# Side-chain requirements of a minibinder against N-alpha-acetyltransferase 60

The target is N-alpha-acetyltransferase 60 from Bacteroidota, and the sequence used here may represent one domain of the protein.

Target sequence: MISIKELNKDNLDGFIQYLTIHLSENGQNETALFQPLSKQQSTLSNEWKAKFEDGMNKKNDEIGWRKVWVAVNEESNIVGHIDIRSQNQLNTEHRVLLGMGVDSNFRNLKIGHKLLEFIINYCRDNHKISWIDLQVLTNNIPATKLYEKMNFEQLSLTKDMYRIDNISYDYTSMTLNVET

The binder is a 73-residue minibinder with three helices and a C-terminal loop.

Starting binder sequence: MSAREEVREIKEEIKEERGEEAAYVFGMLAATRVNRKGMDASEVLDSIRDEFGVSSIEDLFDALENADPADYY

Here is the predicted structure of the unmutated complex.
Amino acid sequence: MISIKELNKDNLDGFIQYLTIHLSENGQNETALFQPLSKQQSTLSNEWKAKFEDGMNKKNDEIGWRKVWVAVNEESNIVGHIDIRSQNQLNTEHRVLLGMGVDSNFRNLKIGHKLLEFIINYCRDNHKISWIDLQVLTNNIPATKLYEKMNFEQLSLTKDMYRIDNISYDYTSMTLNVET
Amino acid sequence: MSAREEVREIKEEIKEERGEEAAYVFGMLAATRVNRKGMDASEVLDSIRDEFGVSSIEDLFDALENADPADYY
Repeated sequence: MISIKELNKDNLDGFIQYLTIHLSENGQNETALFQPLSKQQSTLSNEWKAKFEDGMNKKNDEIGWRKVWVAVNEESNIVGHIDIRSQNQLNTEHRVLLGMGVDSNFRNLKIGHKLLEFIINYCRDNHKISWIDLQVLTNNIPATKLYEKMNFEQLSLTKDMYRIDNISYDYTSMTLNVET
Repeated sequence: MSAREEVREIKEEIKEERGEEAAYVFGMLAATRVNRKGMDASEVLDSIRDEFGVSSIEDLFDALENADPADYY
């Protein structure tokens, strides 16, 4: 059983510990890249903390705002997260950009599906949000299949978007209309 | 050969025989078992076969091929 909780100042340090471990596994030991970051870039936890704190301290009508939830198991461990944030452009308040991740120990428990169901319902209940946008490395097959299963549609593919350790990666943009 | 190298070889075999999706599901399940639980490759295979409720390697490869990758994100 998992519960989904909003991130705040009281649980932020626990979230950063979770995220540090999660990012340290990016592209390691035959795990595909789930973030477009090199190994060295995946260990910069203080920079990530500042990014989340800055966005969480902004109001919903400010460029750069962010809202985060964590999935917590019966042992009170954070096992996954999902966030929505500003598109960082004027006149885009009706759209949010989605990010998420699931702890590698818990990927066989459908936590990603539960987090997406939660955020889709959250956005539907918020009458000011019409669209959920996301970007994902094209070769992240489990993620792209999950988004398709949740009715996200591909908007674009940007070939050769990233070069990380001399390997080229394509990037896929997807969207969901929460008003339908 | 280390557990990681053996898992890599098995993942490549699965990719060649059953495709990229099956290999990704296997890789995601195996990584945690090696990295956090310290299993060797034999223990990894036994543990994943138990998770799918199958008794043979061929049945495991069939199960991985039929798995929905979305369930393992």

The site on the target combines a polar stretch around E25, N29 and E30, a strand and loop running from M100 to K110, and a helix carrying I141, P142, A143, K145, L146 and K149. Residues are numbered sequentially along each chain.

All structures and outcomes are computed rather than measured, with each effect obtained by comparing the scores of predicted interfaces. Each candidate is made from, and judged against, the best design so far, called the current lead.

## 1. A31S

The substitution A31S, in binder helix 2, leaves predicted affinity about the same. The alanine only grazes target N29 and T31, and the serine adds equally marginal contact with Q28 and R107. Elsewhere, binder Y73 comes to rest against target V102. The new hydroxyl finds no hydrogen-bond partner on the target, which may explain its lack of effect. The starting design remains the current lead.

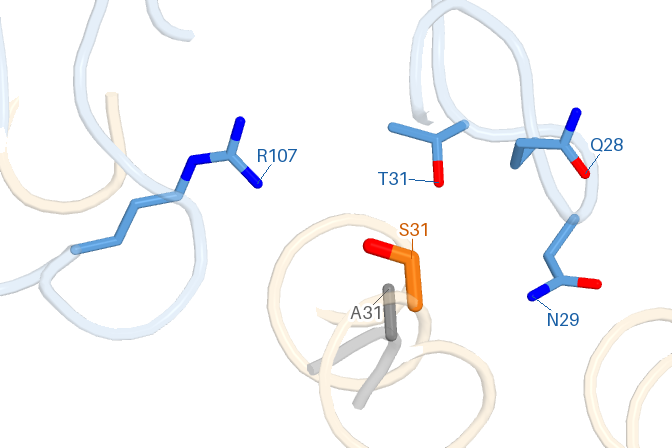
Binder substitution A31S, with the old side chain in gray, the new one in orange, and target Q28, N29, T31 and R107 in blue. Only one of the repeated predictions is pictured each time, with dashes for its possible hydrogen bonds; the description keeps to bonds found in a majority of the models.

## 2. T32L

With T32L, also in helix 2, the candidate ranks about level with the current lead. The threonine lies against target S104 and N105 and hydrogen-bonds to the S104 backbone. Leucine keeps the packing but cannot form that bond, while binder N35 gains one to the backbone of target N29. The threonine's hydrogen bond therefore appears dispensable, or at least easily offset. T32 is retained.

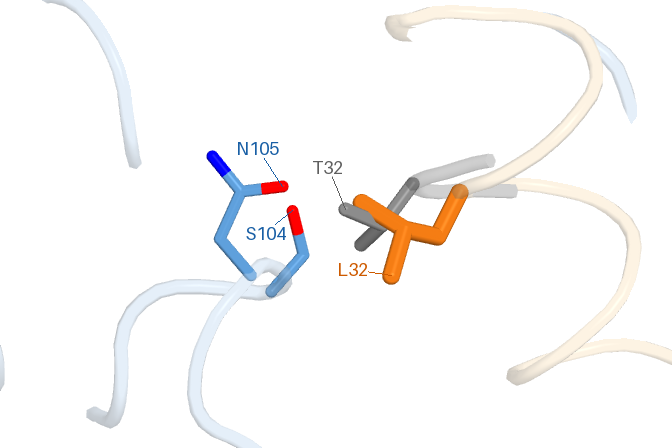
Binder substitution T32L beside target S104 and N105.

## 3. D71W

D71W, in the C-terminal loop, is predicted to bind worse. The aspartate forms a salt bridge with target K149, whereas the tryptophan variant cannot be placed on the target with confidence. Exchanging a small anion for a large neutral ring probably suits this lysine-rich surface poorly. The substitution is discarded.

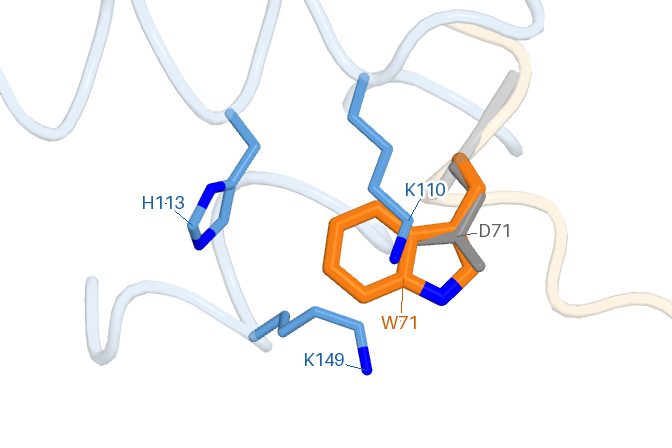
Binder substitution D71W near target K110, H113 and K149.

## 4. A70W

Predicted affinity falls with A70W, at the neighbouring loop position. The alanine's methyl group sits against target K145 and L146, but no reliable binding arrangement emerges for the tryptophan. A plausible inference is that the loop approaches the target helix too closely here to admit an indole ring. A70 stays.

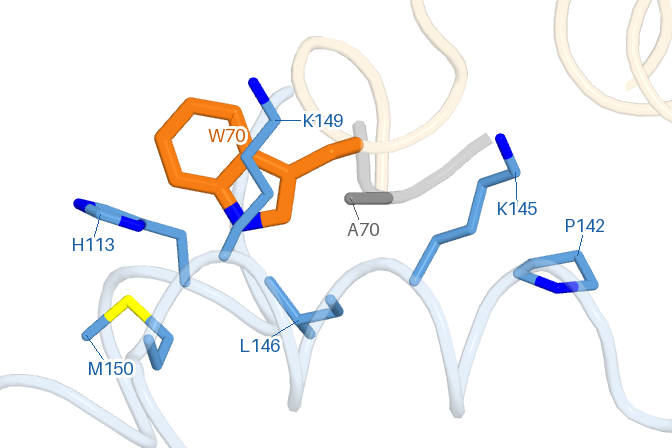
Binder substitution A70W with target H113, P142, K145, L146, K149 and M150.

## 5. Y72D

The Y72D candidate is expected to be a weaker binder. This loop tyrosine rests against target N108, and with aspartate in its place the modelled complex becomes uncertain. A short, charged side chain presumably cannot replace the broad surface of the ring, even with target R107 nearby. The current lead is unchanged.

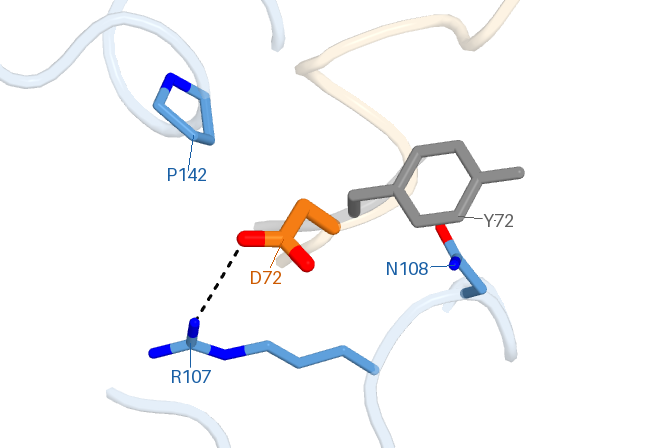
Binder substitution Y72D near target R107, N108 and P142.

## 6. Y73F

Y73F, at the binder's C-terminus, is predicted to bind better. The tyrosine lies among target M100, P142, A143 and L146 and hydrogen-bonds to the M100 backbone. Phenylalanine gives up that bond, keeps the packing, and also reaches V102 and G112. Farther away, binder R4 gains contact with target E30, and binder N35 hydrogen-bonds to target T31 and the N29 backbone.

The pocket is largely nonpolar, so a plain ring may settle into it more readily than one whose hydroxyl must shed water and align with a partner. Y73F is carried forward in the new lead.

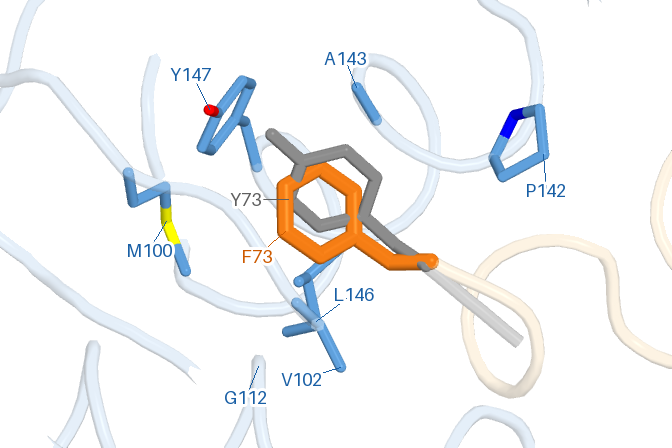
Binder substitution Y73F among target M100, V102, G112, P142, A143, L146 and Y147.

## 7. F73Q

Changing the same position again, F73Q ranks lower than the current lead. Phenylalanine fills the pocket lined by target M100, V102, A143 and L146, while the glutamine variant has no dependable placement. Taken together, the three residues tried here suggest that the pocket rewards an aromatic, hydrophobic group more than hydrogen-bonding capacity. F73 is kept.

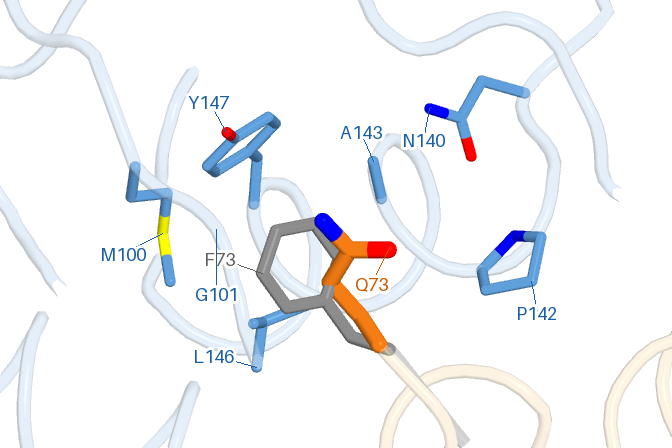
Binder substitution F73Q with target M100, G101, N140, P142, A143, L146 and Y147.

## 8. D71P

The loop substitution D71P is predicted to bind far worse. In the current lead, D71 makes a backbone-to-backbone hydrogen bond with target N108 as well as its salt bridge to K149. The proline variant yields no trustworthy complex. Like tryptophan, proline removes the charge, but it also lacks a backbone NH and restricts the chain's shape, which may account for the larger penalty. D71 is retained.

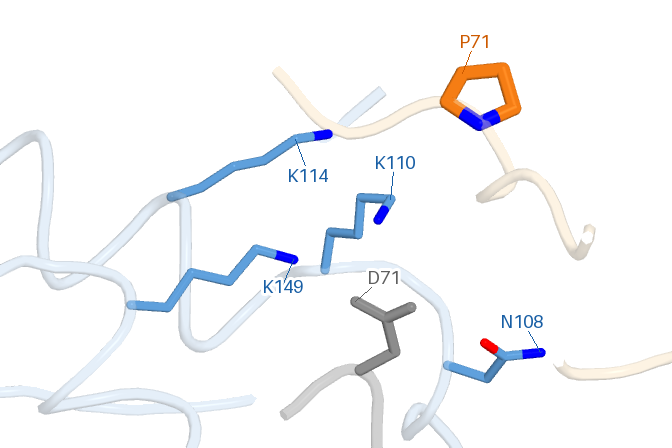
Binder substitution D71P, with the variant laid onto the earlier design's pose, near target N108, K110, K114 and K149.

## 9. R4I

Predicted affinity rises with R4I, in helix 1. The arginine lies against target N29 and E30, whereas isoleucine touches only N29. Binder N35 shifts its hydrogen bond from the backbone of target N29 to the side chain, and binder T32 loses its bond to the target S104 backbone.

These contacts do not readily explain the gain. The arginine has no salt bridge to lose, so a compact, less flexible side chain may simply pack at lower cost. R4I joins the current lead.

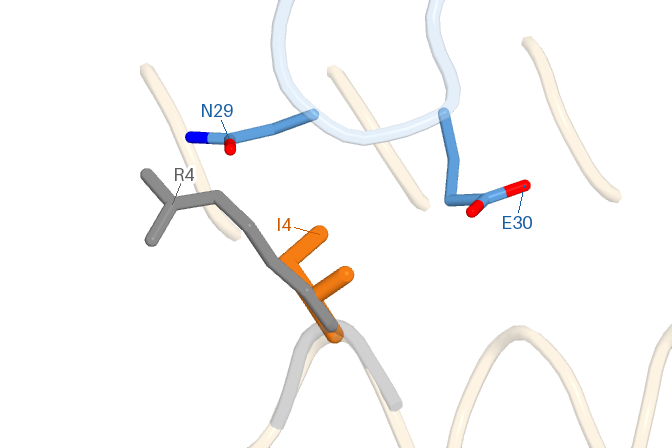
Binder substitution R4I beside target N29 and E30.

## 10. Y24A

The Y24A candidate, altered in helix 2, is superior by the score. The tyrosine spans target A32, I141 and P142, and alanine retains only I141. Around it, binder K11 gains packing against target E30, binder M28 reaches target T31, and binder E21 moves from target I141 to K145. Binder F73 loses contact with target P142.

Removing the ring may let the helices seat more comfortably, and alanine itself favors helical structure. A residue with broad contact is thus not necessarily a helpful one. Y24A is carried forward.

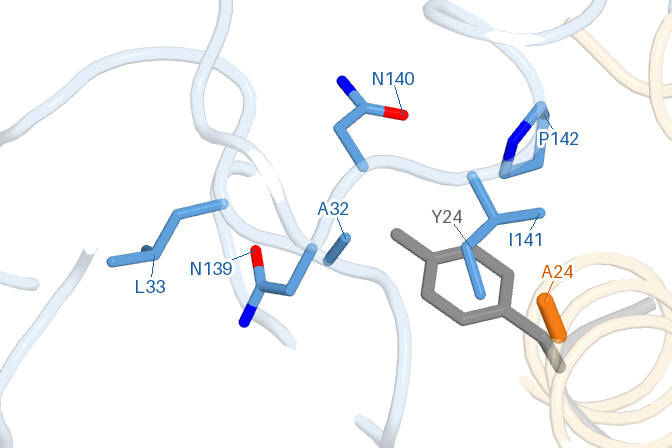
Binder substitution Y24A with target A32, L33, N139, N140, I141 and P142.

## 11. G27L

G27L, a turn further along helix 2, makes no appreciable difference to predicted affinity. The glycine lies at the fringe of target N29, E30 and T31, and leucine forms no persistent contact with the target. Binder K11 loses its salt bridge, hydrogen bond and packing with target E30, while binder I4, N35 and R36 gain contact with target T31, Q28 and E25, respectively. The gains and losses may cancel, and G27 stays.

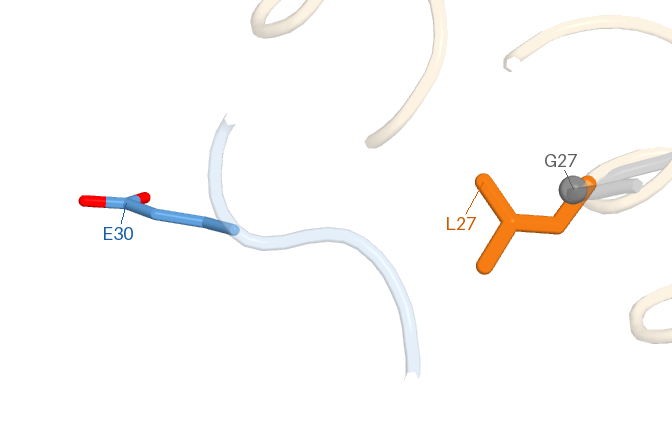
Binder substitution G27L near target E30.

## 12. R36T

With R36T, in helix 2, the design is expected to be a weaker binder. The arginine forms salt bridges with target E25 and D103, hydrogen-bonds to S104 and lies against N105. Threonine only brushes E25 and N105. The loss is consistent with an acidic patch that needs both the reach and the positive charge of arginine. R36 is retained.

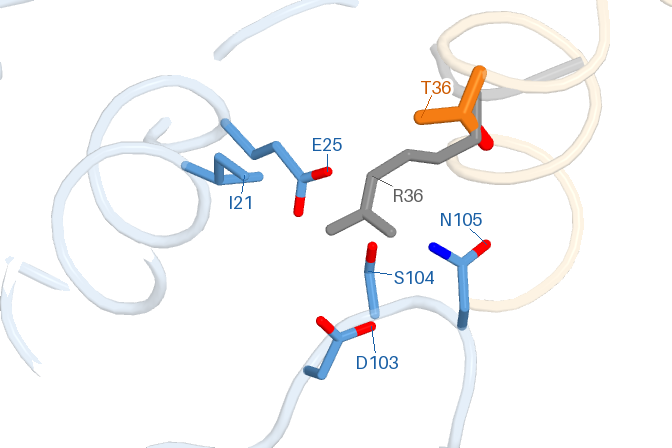
Binder substitution R36T with target I21, E25, D103, S104 and N105.

## 13. M28Q/E51Y

The double substitution M28Q/E51Y, in helices 2 and 3, ranks higher than the current lead. M28 contacts target T31, R107 and P142, of which glutamine keeps only P142. E51 is by now scarcely in contact with target N108, whereas tyrosine packs against it.

Elsewhere, binder I4 gains target E30, binder A24 gains target P142, and binder N35 transfers its hydrogen bond from target N29 to E25. A hydrogen bond from binder T32 to the target S104 backbone and a salt bridge from binder D71 to target K110 are lost. Glutamine may suit the partly polar surroundings, and tyrosine may supply useful surface, but neither is tested alone. Both are carried forward.

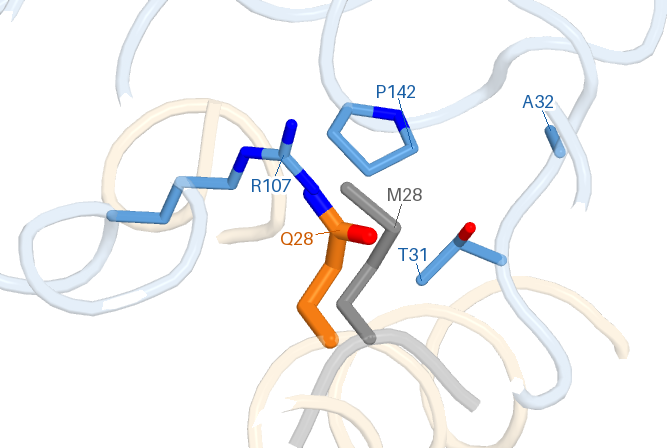
Binder substitution M28Q with target T31, A32, R107 and P142.

## 14. P69W

P69W, in the C-terminal loop, is predicted to bind far worse. The proline ring lies against target I141 and K145, and the tryptophan variant cannot be positioned with any certainty. Proline probably provides both a compact nonpolar contact and a constraint on the loop's shape, neither of which a bulky aromatic group would reproduce. The current lead keeps P69.

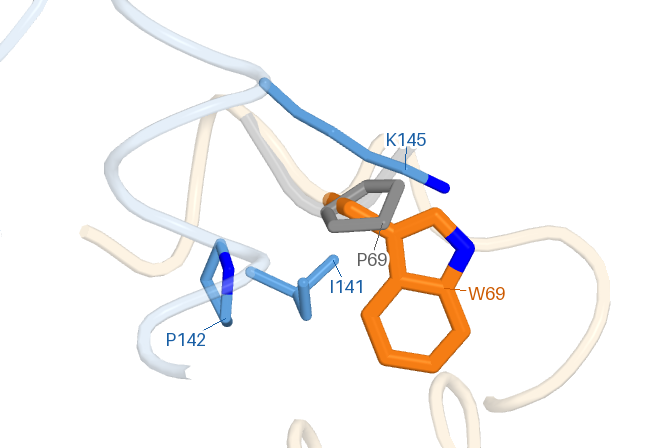
Binder substitution P69W near target I141, P142 and K145.

## 15. N35V/A70S

The N35V/A70S candidate, changed in helix 2 and the loop, is inferior by the score. Valine preserves the contact of N35 with target N29 but cannot hydrogen-bond to E25. Serine, like alanine, sits against target K145 and L146. Binder A24 loses contact with target P142, and binder D71 loses its salt bridge to target K149.

The missing hydrogen bond could be responsible, as could a hydroxyl beside L146 that disturbs the loop. The two effects cannot be separated, and neither substitution is kept.

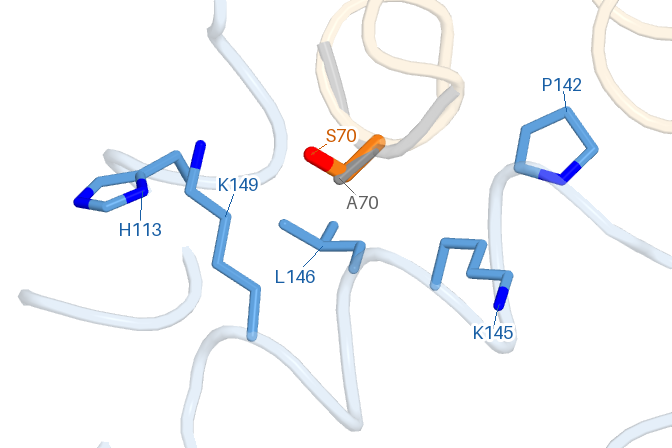
Binder substitution A70S with target H113, P142, K145, L146 and K149.

## 16. R36Y/D71E

Predicted affinity falls sharply with R36Y/D71E, again in helix 2 and the loop. Tyrosine hydrogen-bonds to target E25 and packs against E25 and N105, but the arginine's salt bridges and its bond to S104 disappear. Glutamate at position 71 still touches target K110, yet no longer pairs with K149 despite keeping the negative charge.

Binder Q28, N35 and Y51 gain hydrogen bonds to target R107, N29 and N108, respectively. Binder K11 loses its salt bridge to target E30, binder A31 its contact with N29, and binder N35 its bond to E25. Lost charge pairing is a likely cause, in keeping with the earlier variants at both positions, although each substitution's share is unknown. Both are discarded.

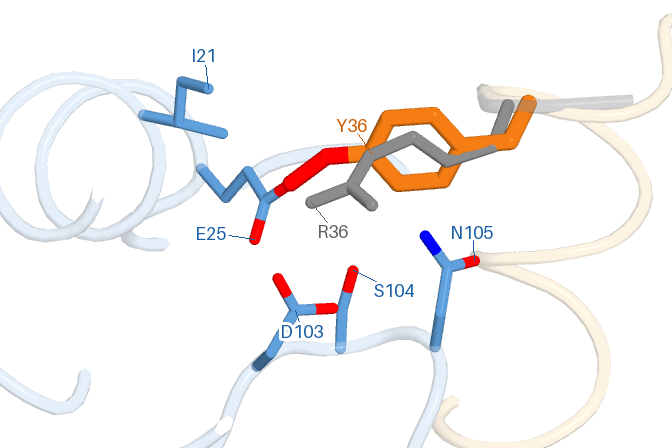
Binder substitution R36Y with target I21, E25, D103, S104 and N105.

## 17. D68E

The loop substitution D68E is expected to give a much weaker binder. The aspartate forms a salt bridge with target K149, whereas glutamate merely skims K145. Binder T32 and N35 also lose their packing against target N105 and N29, respectively. Because the charge is unchanged, the likely fault is geometric: the added methylene may carry the carboxylate out of register and shift the binder. D68 is retained.

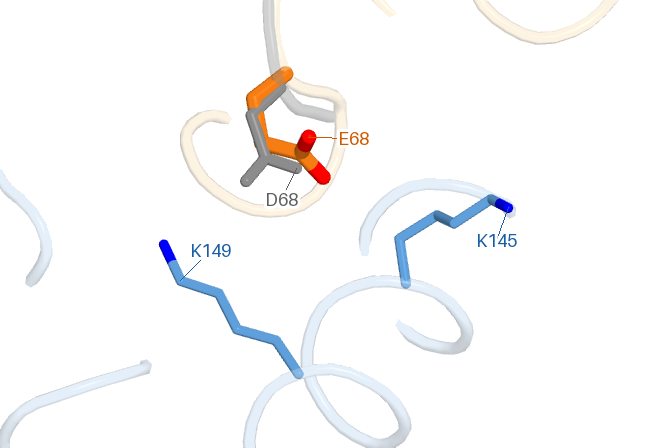
Binder substitution D68E beside target K145 and K149.

## 18. P69S

P69S, in the same loop, ranks far lower than the current lead. Serine contacts target P142 in place of the proline's partners, I141 and K145. Binder E21 gains contact with target I141 but loses its salt bridge to K145, and binder I4 parts from target E30. Since both a large and a small replacement fare badly, proline's particular shape and rigidity seem to matter more than size alone. The substitution is not adopted.

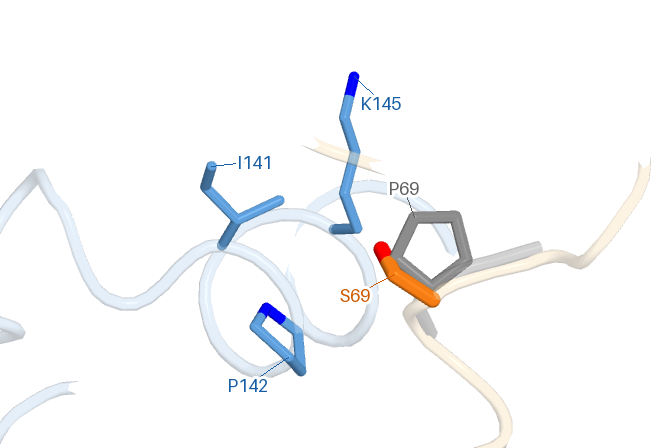
Binder substitution P69S with target I141, P142 and K145.

## The best design and what the target favors

The best design overall is candidate 13, which carries R4I/Y24A/M28Q/E51Y/Y73F. It is predicted to bind far better than the starting design, and its interface is modelled with confidence.

Final binder sequence: MSAIEEVREIKEEIKEERGEEAAAVFGQLAATRVNRKGMDASEVLDSIRDYFGVSSIEDLFDALENADPADYF

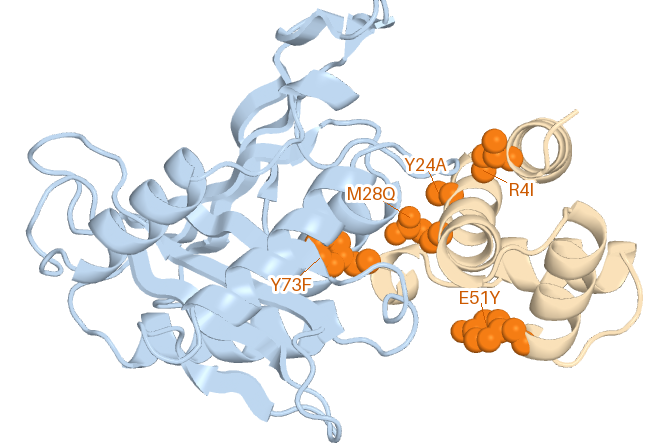
The whole final complex, with the target in pale blue, the binder in pale orange, and side chains that differ from the start as orange spheres.

The predictions place much of the interface in the binder's C-terminal loop. They favor phenylalanine at position 73 for the pocket formed by target M100, V102, A143 and L146, and tyrosine at 72 against target N108. Proline at 69 and a small residue at 70, with alanine the best supported, fit against target I141, K145 and L146. Aspartates at 68 and 71 pair with target K149.

On the binder's helices, the predictions favor arginine at 36 for target E25 and D103, isoleucine at 4 beside target N29 and E30, and alanine at 24 against target I141 and P142. Binder Q28 and Y51 are supported only as a pair, and the case for N35 is likewise not isolated. Binder R8, K11 and E21 add salt bridges that are not directly tested, while positions 27, 31 and 32 tolerate the substitutions tried.

The predictions argue against bulky rings at binder positions 24 and 69 to 71, a polar residue in place of the ring at 72 or 73, and loss of the positive charge at 36. They also disfavor replacing P69, putting proline at 71, or assuming that glutamate can stand in for the loop's aspartates.